Client: The target is the DUF4258 domain-containing protein from Rhizobiales bacterium UBA3134.

Target sequence: MLTDPSPAAAPMSARQAEAFFRYLLASERLRLDFAGHARTRLGERALSANDVRTLLGEGRVMSSPRRVDGLGRSKYTLEGGIAGLDDAPPATARIVVLAAPRQPLVRVLTAMRVADRSSR

Starting minibinder: SEELLRRGLDAAREFARLFEELDRREPRLGREEAARMQSRVYDALEVAVRLRSEVVRAAREEARRQQ

The predicted pose of the binder on its target:
Amino acid sequence: MLTDPSPAAAPMSARQAEAFFRYLLASERLRLDFAGHARTRLGERALSANDVRTLLGEGRVMSSPRRVDGLGRSKYTLEGGIAGLDDAPPATARIVVLAAPRQPLVRVLTAMRVADRSSR
Amino acid sequence: SEELLRRGLDAAREFARLFEELDRREPRLGREEAARMQSRVYDALEVAVRLRSEVVRAAREEARRQQ
């Protein structure tokens, strides 16, 4: 059941988290929440909640999990392609999320567009 | 192919079965037993997601051939 147990469970690995995020999106169980300044950063960087969903469904988890609280949540960094602004070519975006095993709630901590090396 | 789709559906069903079993049994399991079951559940999920991706890719290739 996708509930909030008192978790003693080990963090999901990067591969397991990728599969879980894809499952949550495909099963329509995903619940997104945006921490503090994350929603402001989305606006500043012309990123949408749909771009975040694209990363969760098609992106790669780039980091090992790091447990960040006693509720079993860990940080995961995802990167992947998103549609370009207006007529611009596709871009790469990065998000950092908090997630825990079997929990449908995924909290976005930050989001950004990843510029290539020439643009810094 | 029809066999790839069938294997993908079987993998999805196996994941769902294991996930429900974990939910049912977890209150009665010790921490390490629950962690081991969770690992198996997520390994099954990884297989199911991988096969689904292969099914989608195969369907796209077939559609291109028929244009």
């Amino acid at each position: 059941m996708l509930t909030d147990p008192s978790p003693a469970a080990a963090p999901m690995s990067a591969r397991q988290a990728e599969a879980f995020f894809r499952y949550l999106l495909a099963s329509e169980r995903l619940r997104l929440d945006f921490a503090g300044h994350a929603r402001t950063r989305l606006g500043e960087r012309a990123l949408s909640a749909n771009d975040v969903r694209t990363l969760l469904g098609e992106g790669r988890v780039m980091s090992s999990p790091r447990r960040v609280d006693g509720l079993g949540r860990s940080k995961y960094t995802l990167e992947g392609g998103i549609a370009g602004l207006d007529d611009a070519p596709p871009a790469t975006a990065r998000i950092v999320v908090l997630a825990a095993p079997r929990q449908p709630l995924v909290r976005v901590l930050t989001a950004m567009r990843v510029a290539d090396r020439s643009s810094r | 192919s029809e066999e790839l789709l069938r294997r993908g559906l079987d993998a999805a069903r196996e994941f769902a079965r294991l996930f429900e079993e974990l939910d049912r049994r977890e209150p009665r399991l010790g921490r390490e037993e629950a962690a081991r079951m969770q690992s198996r559940v997520y390994d099954a999920l990884e297989v199911a997601v991988r096969l689904r991706s292969e099914v989608v890719r195969a369907a796209r290739e077939e559609a291109r051939r028929q244009q």

Consultant: All structures and binding outcomes here are computed predictions, with no measurements behind them.

Client: What does Val49Trp do in the binder?

Consultant: Predicted affinity is higher, making this the running best. On the binder's second helix, valine touches target Ala19 and Arg22. Tryptophan also reaches Tyr23 and Ala26, so its broad ring probably buries more surface.

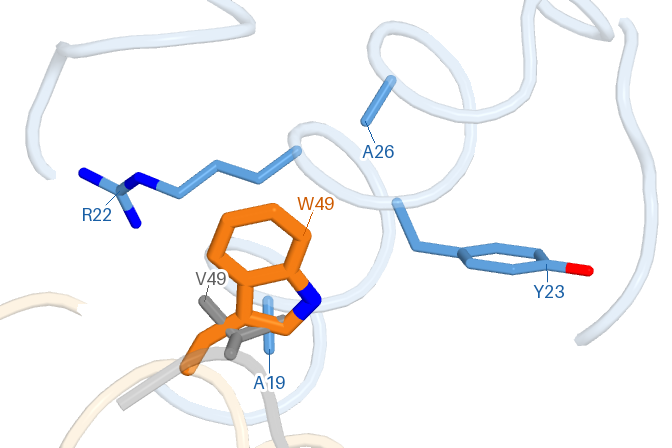
Val49Trp, old side chain gray and new orange, with target Ala19, Arg22, Tyr23 and Ala26 in blue. Only one of the repeated predictions is pictured each time, with dashes for its possible hydrogen bonds; the description keeps to bonds found in a majority of the models.

Client: And Phe19Val + Ser39Lys + Arg50Lys on top of that?

Consultant: Computed binding drops sharply, leaving no reliable bound arrangement. Valine may lose binder Phe19's packing against target Leu2 and Arg102, while Lys39 adds positive charge facing an arginine-bearing surface. No single mutation can be blamed.

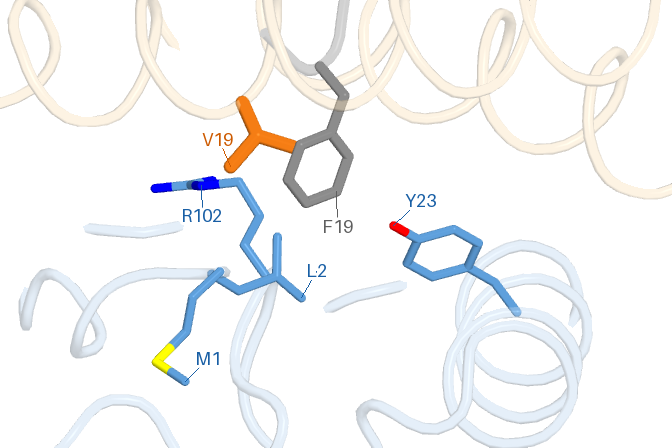
Phe19Val with target Leu2, Tyr23 and Arg102.

Client: How about Leu22Gln + Asp43Ser + Leu45Phe?

Consultant: A large predicted loss, with the binder's placement uncertain. In the running best, Asp43 hydrogen-bonds to target Gln16, and Leu45 nestles against target Ala19, Phe20 and Tyr23. Serine may be too short for that bond, and phenylalanine too bulky for that patch.

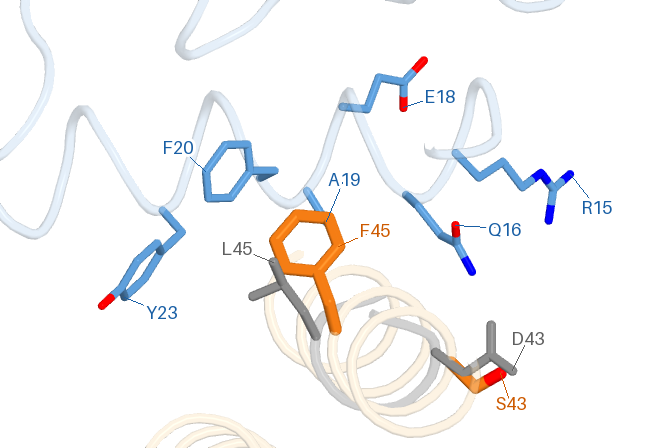
Leu45Phe and Asp43Ser, overlaid on the earlier pose, with target Gln16, Ala19, Phe20 and Tyr23.

Client: What comes of Tyr42Trp + Leu45Tyr + Trp49Ile?

Consultant: The modelled interaction gets much weaker, and no clear docking emerges. Binder Tyr42 lies against target Met12, Gln16, Phe20, Pro101 and Arg102. Enlarging both it and neighbouring Leu45 could overcrowd the second helix's contact face.

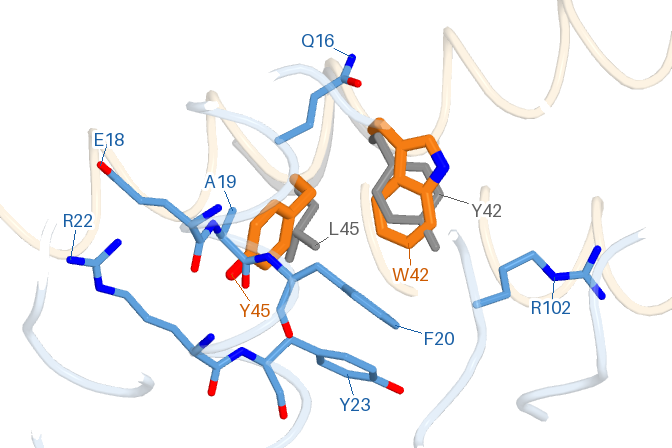
Tyr42Trp and Leu45Tyr, overlaid on the earlier pose, with target Gln16, Phe20, Tyr23 and Arg102.

Client: And Phe19Tyr + Asp23Asn + Glu26Asn?

Consultant: Predicted affinity is far lower, without a dependable complex to inspect. Asp23 and Glu26, on the binder's first helix, both form salt bridges with target Arg102. Neutral asparagines cannot supply that charge attraction, which plausibly contributes.

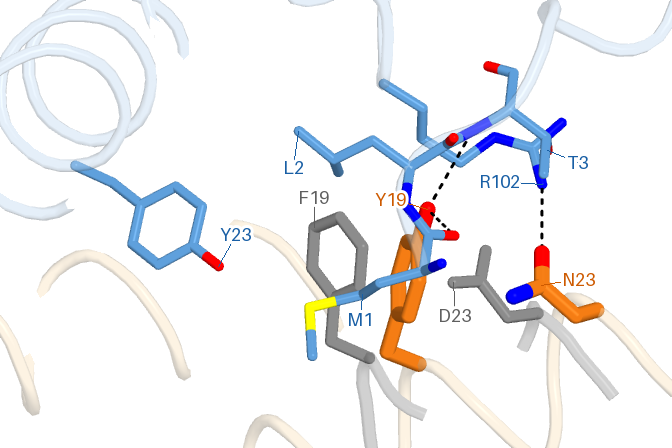
Phe19Tyr and Asp23Asn with target Leu2, Thr3, Tyr23 and Arg102.

Client: What about Phe19Tyr + Glu26Lys + Arg31Val?

Consultant: This candidate is predicted to be strongly deleterious, and its position is unresolved. Lysine could repel target Arg102 where glutamate attracts it. However, Phe19Tyr is shared with the previous candidate, so the added hydroxyl is also suspect.

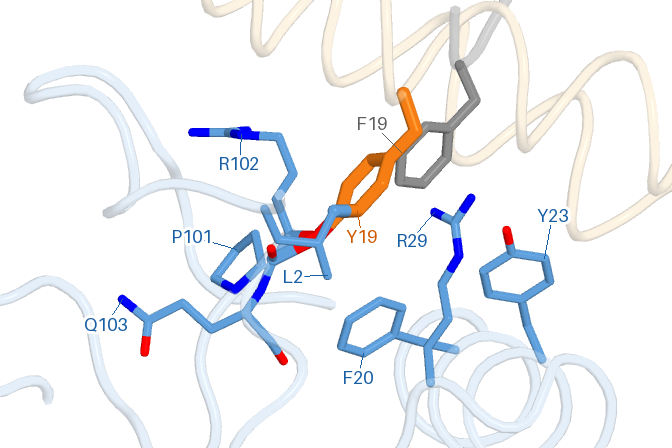
Phe19Tyr with target Leu2, Phe20, Tyr23 and Arg102.

Client: How does Leu22Phe + Tyr42Leu + Glu46Val fare?

Consultant: Computed binding goes up, and all three join Trp49 in the running best. Binder Phe22 keeps leucine's contact with target Arg102. Leu42 retains only target Met12 and Gln16, surrendering tyrosine's wider packing and hydrogen bond to the Arg102 backbone. Val46 loses a salt bridge to target Arg15 but rests against it and Gln16, and binder Ser39 gains a hydrogen bond to Gln16. Smaller side chains may seat the second helix better, though the credit cannot be divided.

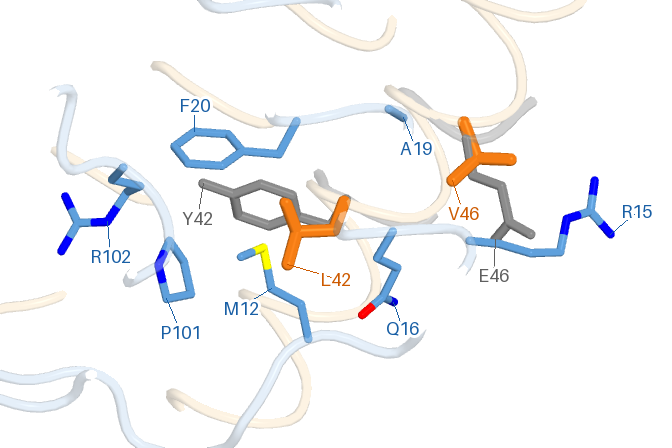
Tyr42Leu and Glu46Val with target Met12, Arg15, Gln16 and Arg102.

Client: And Asp23Tyr alone?

Consultant: Predicted affinity is lower, so aspartate stays for now. Tyrosine trades the salt bridge with target Arg102 for contact with target Leu2, apparently too little compensation for letting go of the arginine.

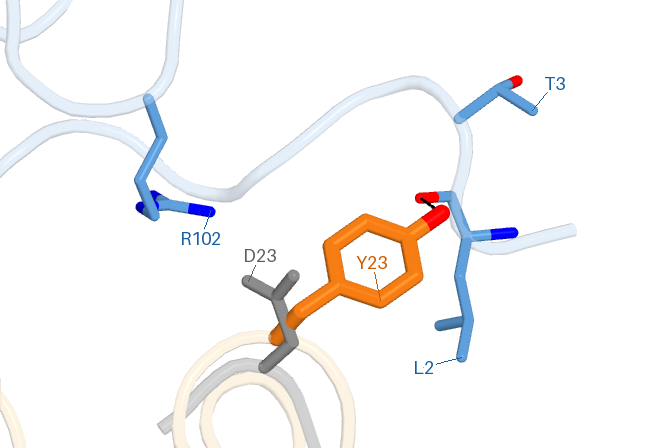
Asp23Tyr with target Leu2, Thr3 and Arg102.

Client: What happens with Glu26Leu + Arg31Tyr + Leu42Trp?

Consultant: Computed binding falls steeply, and the binder finds no convincing placement. Leucine cannot reproduce Glu26's hydrogen bond to target Ser6 or its salt bridge with Arg102. Tryptophan may also be too large at binder position 42.

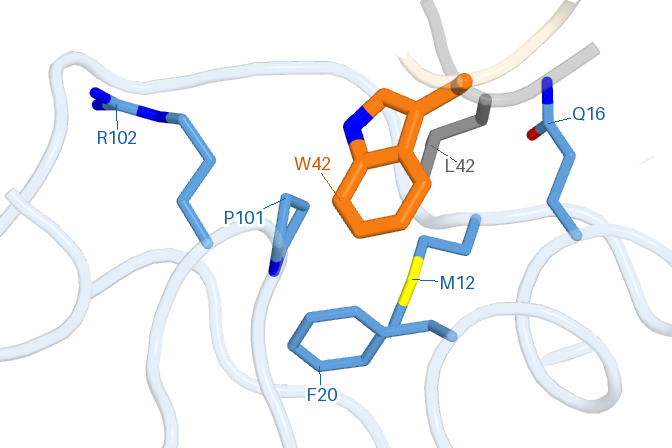
Leu42Trp with target Met12, Gln16, Phe20 and Pro101.

Client: And Phe15Trp + Phe22His + Val46Ile?

Consultant: A large predicted loss, which the contacts do not explain. Binder Trp15 still meets target Tyr23, Ile46 still meets target Arg15 and Gln16, and His22 even adds a hydrogen bond to target Arg102. Keeping the same neighbours does not guarantee an equally good fit.

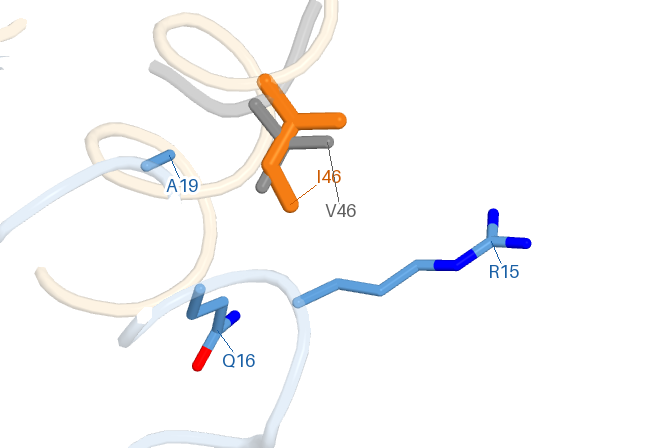
Val46Ile with target Arg15, Gln16 and Ala19.

Client: What does Phe22Asp + Glu26Leu + Pro27Leu do?

Consultant: The modelled interaction becomes far weaker. Binder position 22 loses its hold on target Arg102, Leu26 only touches that arginine where glutamate made a salt bridge, and position 27 has no lasting contact either way. The binder shifts, gaining a salt bridge from its Glu20 to target Arg29 but losing Gln38's hydrogen bond to the target Ala10 backbone. The new contacts seem not to repay the losses.

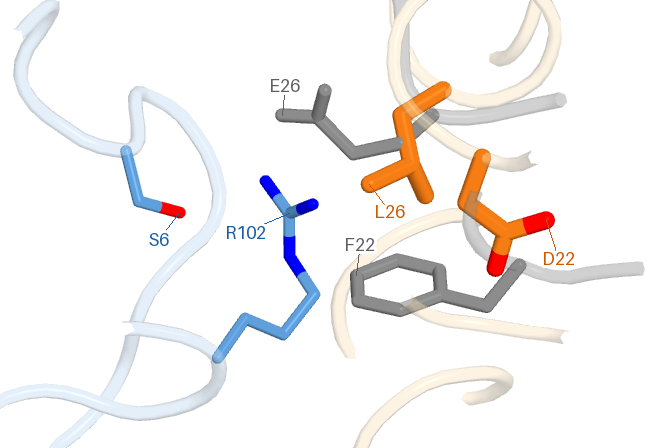
Glu26Leu and Phe22Asp with target Ser6 and Arg102.

Client: And Phe19Asp alone?

Consultant: It is predicted to be beneficial and enters the running best. Binder position 19 switches from packing against target Arg102 to forming a salt bridge with it. As a lone mutation, it suggests that charge pairing suits this spot better than an aromatic ring.

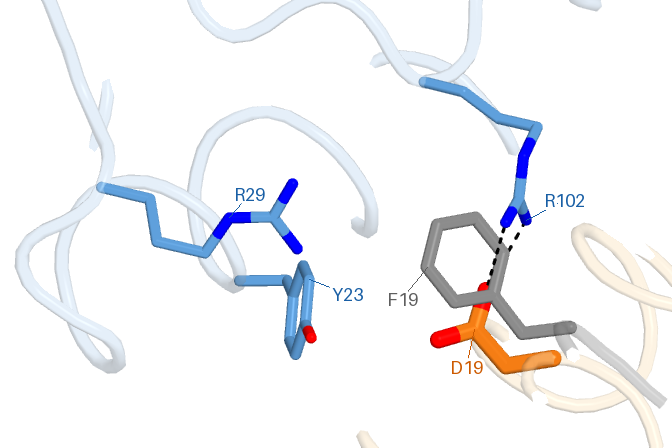
Phe19Asp with target Tyr23, Arg29 and Arg102.

Client: How about Phe22Tyr + Asp23Ile + Leu45Ala?

Consultant: Predicted affinity is much lower. Binder Tyr22 still leans on target Arg102, but Ile23 exchanges that salt bridge for contact with target Thr3. Ala45 merely grazes target Ala19, whereas leucine also covers Phe20 and Tyr23. Underfilling this hydrophobic patch is a likely contributor.

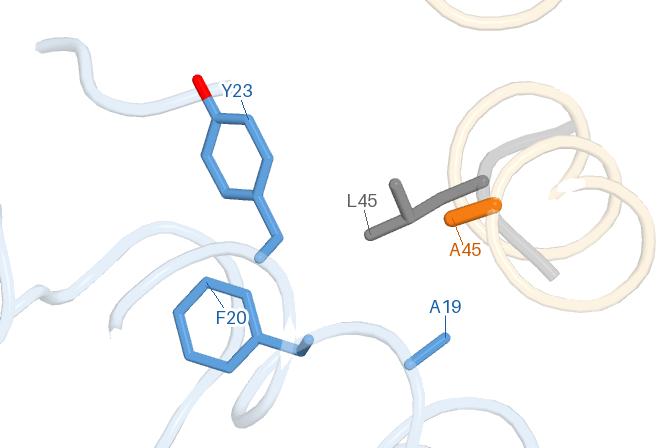
Leu45Ala with target Ala19, Phe20 and Tyr23.

Client: And Arg31Tyr + Leu42Gln + Trp49Asp?

Consultant: Computed binding goes far down, with no trustworthy bound structure. In the running best, Leu42 touches target Met12 and Gln16, and Trp49 touches target Arg22 and Ala26. Polar replacements probably sacrifice that packing, even with an arginine nearby to attract aspartate.

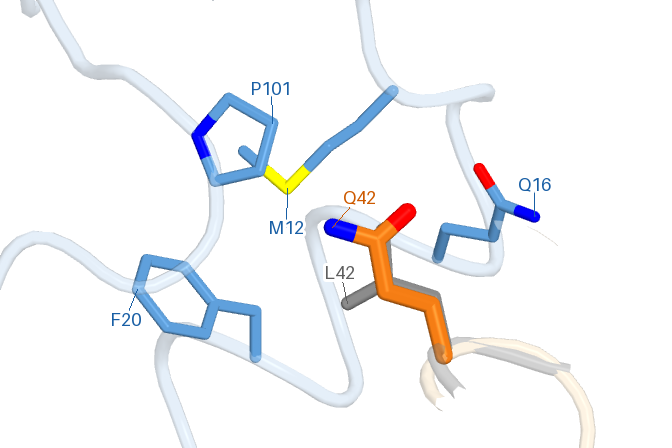
Leu42Gln, overlaid on the earlier pose, with target Met12, Gln16, Phe20 and Pro101.

Client: What about Arg28Gly?

Consultant: It is predicted to be about neutral and is not carried forward. Neither residue at binder position 28 holds on to the target, which fits the result. Binder Val46 picks up contact with target Ala19, to no evident benefit.

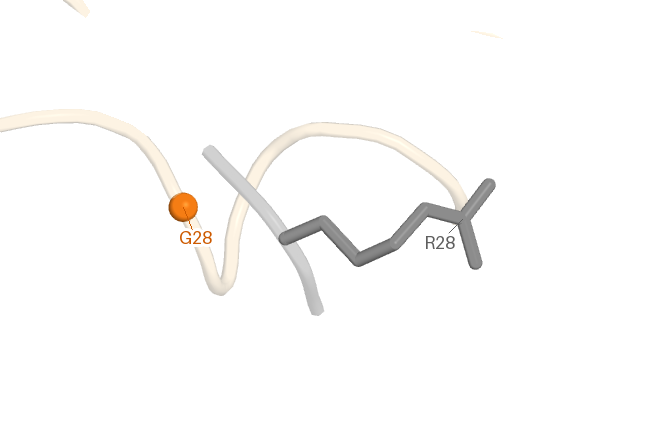
Arg28Gly, with no target residue near enough to draw.

Client: And Phe22Asp + Gln38Leu + Arg52Val?

Consultant: A large predicted loss, with the docking left uncertain. Aspartate removes the binder ring that lies against target Arg102, and leucine replaces a polar amide beside target Pro101. Binder Arg52 only brushes target Ala26, so it may matter less.

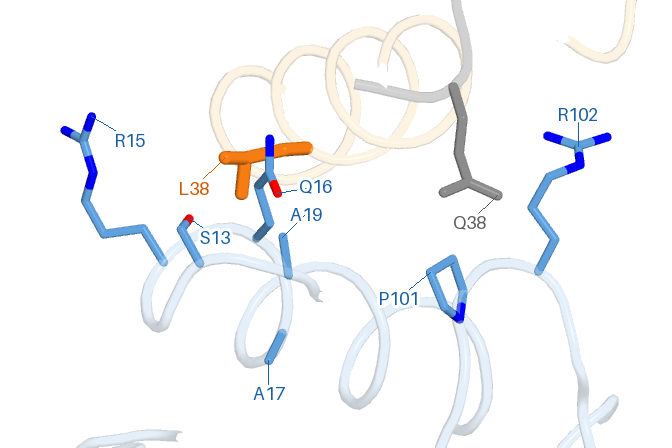
Gln38Leu, overlaid on the earlier pose, with target Gln16, Pro101 and Arg102.

Client: How does Asp23Leu + Trp49Val + Arg50Lys fare?

Consultant: The modelled interaction gets stronger, and all three are kept. Binder Leu23 gives up a salt bridge but packs against target Arg102, unlike tyrosine or isoleucine there, and Asp19 may now supply enough negative charge. Val49 touches target Ala19 and Arg22, and Val46 also gains Ala19. Lys50 makes no lasting contact, possibly relieving repulsion between binder Arg50 and target Arg15. Since tryptophan beat valine as a lone mutation, the reversion itself need not be helpful.

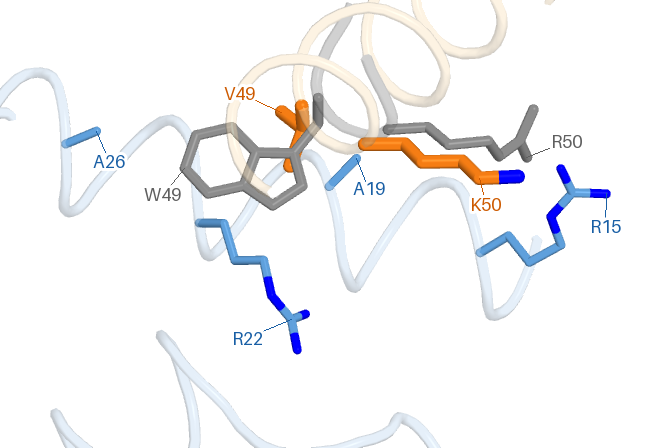
Trp49Val and Arg50Lys with target Arg15, Ala19, Arg22 and Ala26.

Client: Which design is best overall?

Consultant: That candidate, with far higher predicted affinity than the start and a confidently modelled interface. Its net mutations are Phe19Asp + Leu22Phe + Asp23Leu + Tyr42Leu + Glu46Val + Arg50Lys.

Final sequence: SEELLRRGLDAAREFARLDEEFLRREPRLGREEAARMQSRVLDALVVAVKLRSEVVRAAREEARRQQ

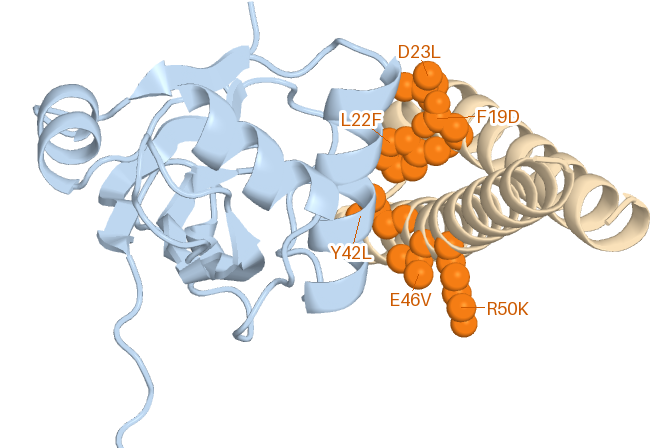
The whole final complex, target pale blue and binder pale orange, with side chains that differ from the start as orange spheres.

Client: What does this target want from a binder?

Consultant: On the first helix, the predictions favor surrounding target Arg102 with both charge and packing: an acid at binder position 19 and hydrophobic side chains such as Phe22 and Leu23. Alongside them, binder Phe15 covers target Tyr23.

On the second helix, they favor moderately sized hydrophobic residues: Leu42 against target Met12, Leu45 against target Ala19, Phe20 and Tyr23, and Val46 against target Arg15, Gln16 and Ala19. Binder position 49 accepts valine or tryptophan. Polar residues complete the face, with binder Ser39 and Asp43 hydrogen-bonding to target Gln16, and Gln38 to the target Ala8 backbone.

The predictions argue against tryptophan or glutamine at binder position 42, aromatics or alanine at 45, aspartate at 22 or 49, and replacing Glu26, although that residue is not among the final contacts. Those warnings come from combined mutations, so each is tentative. The single mutations give the clearest advice on target Arg102: pair it with an acid at binder position 19, and avoid a substitution at 23 that abandons it.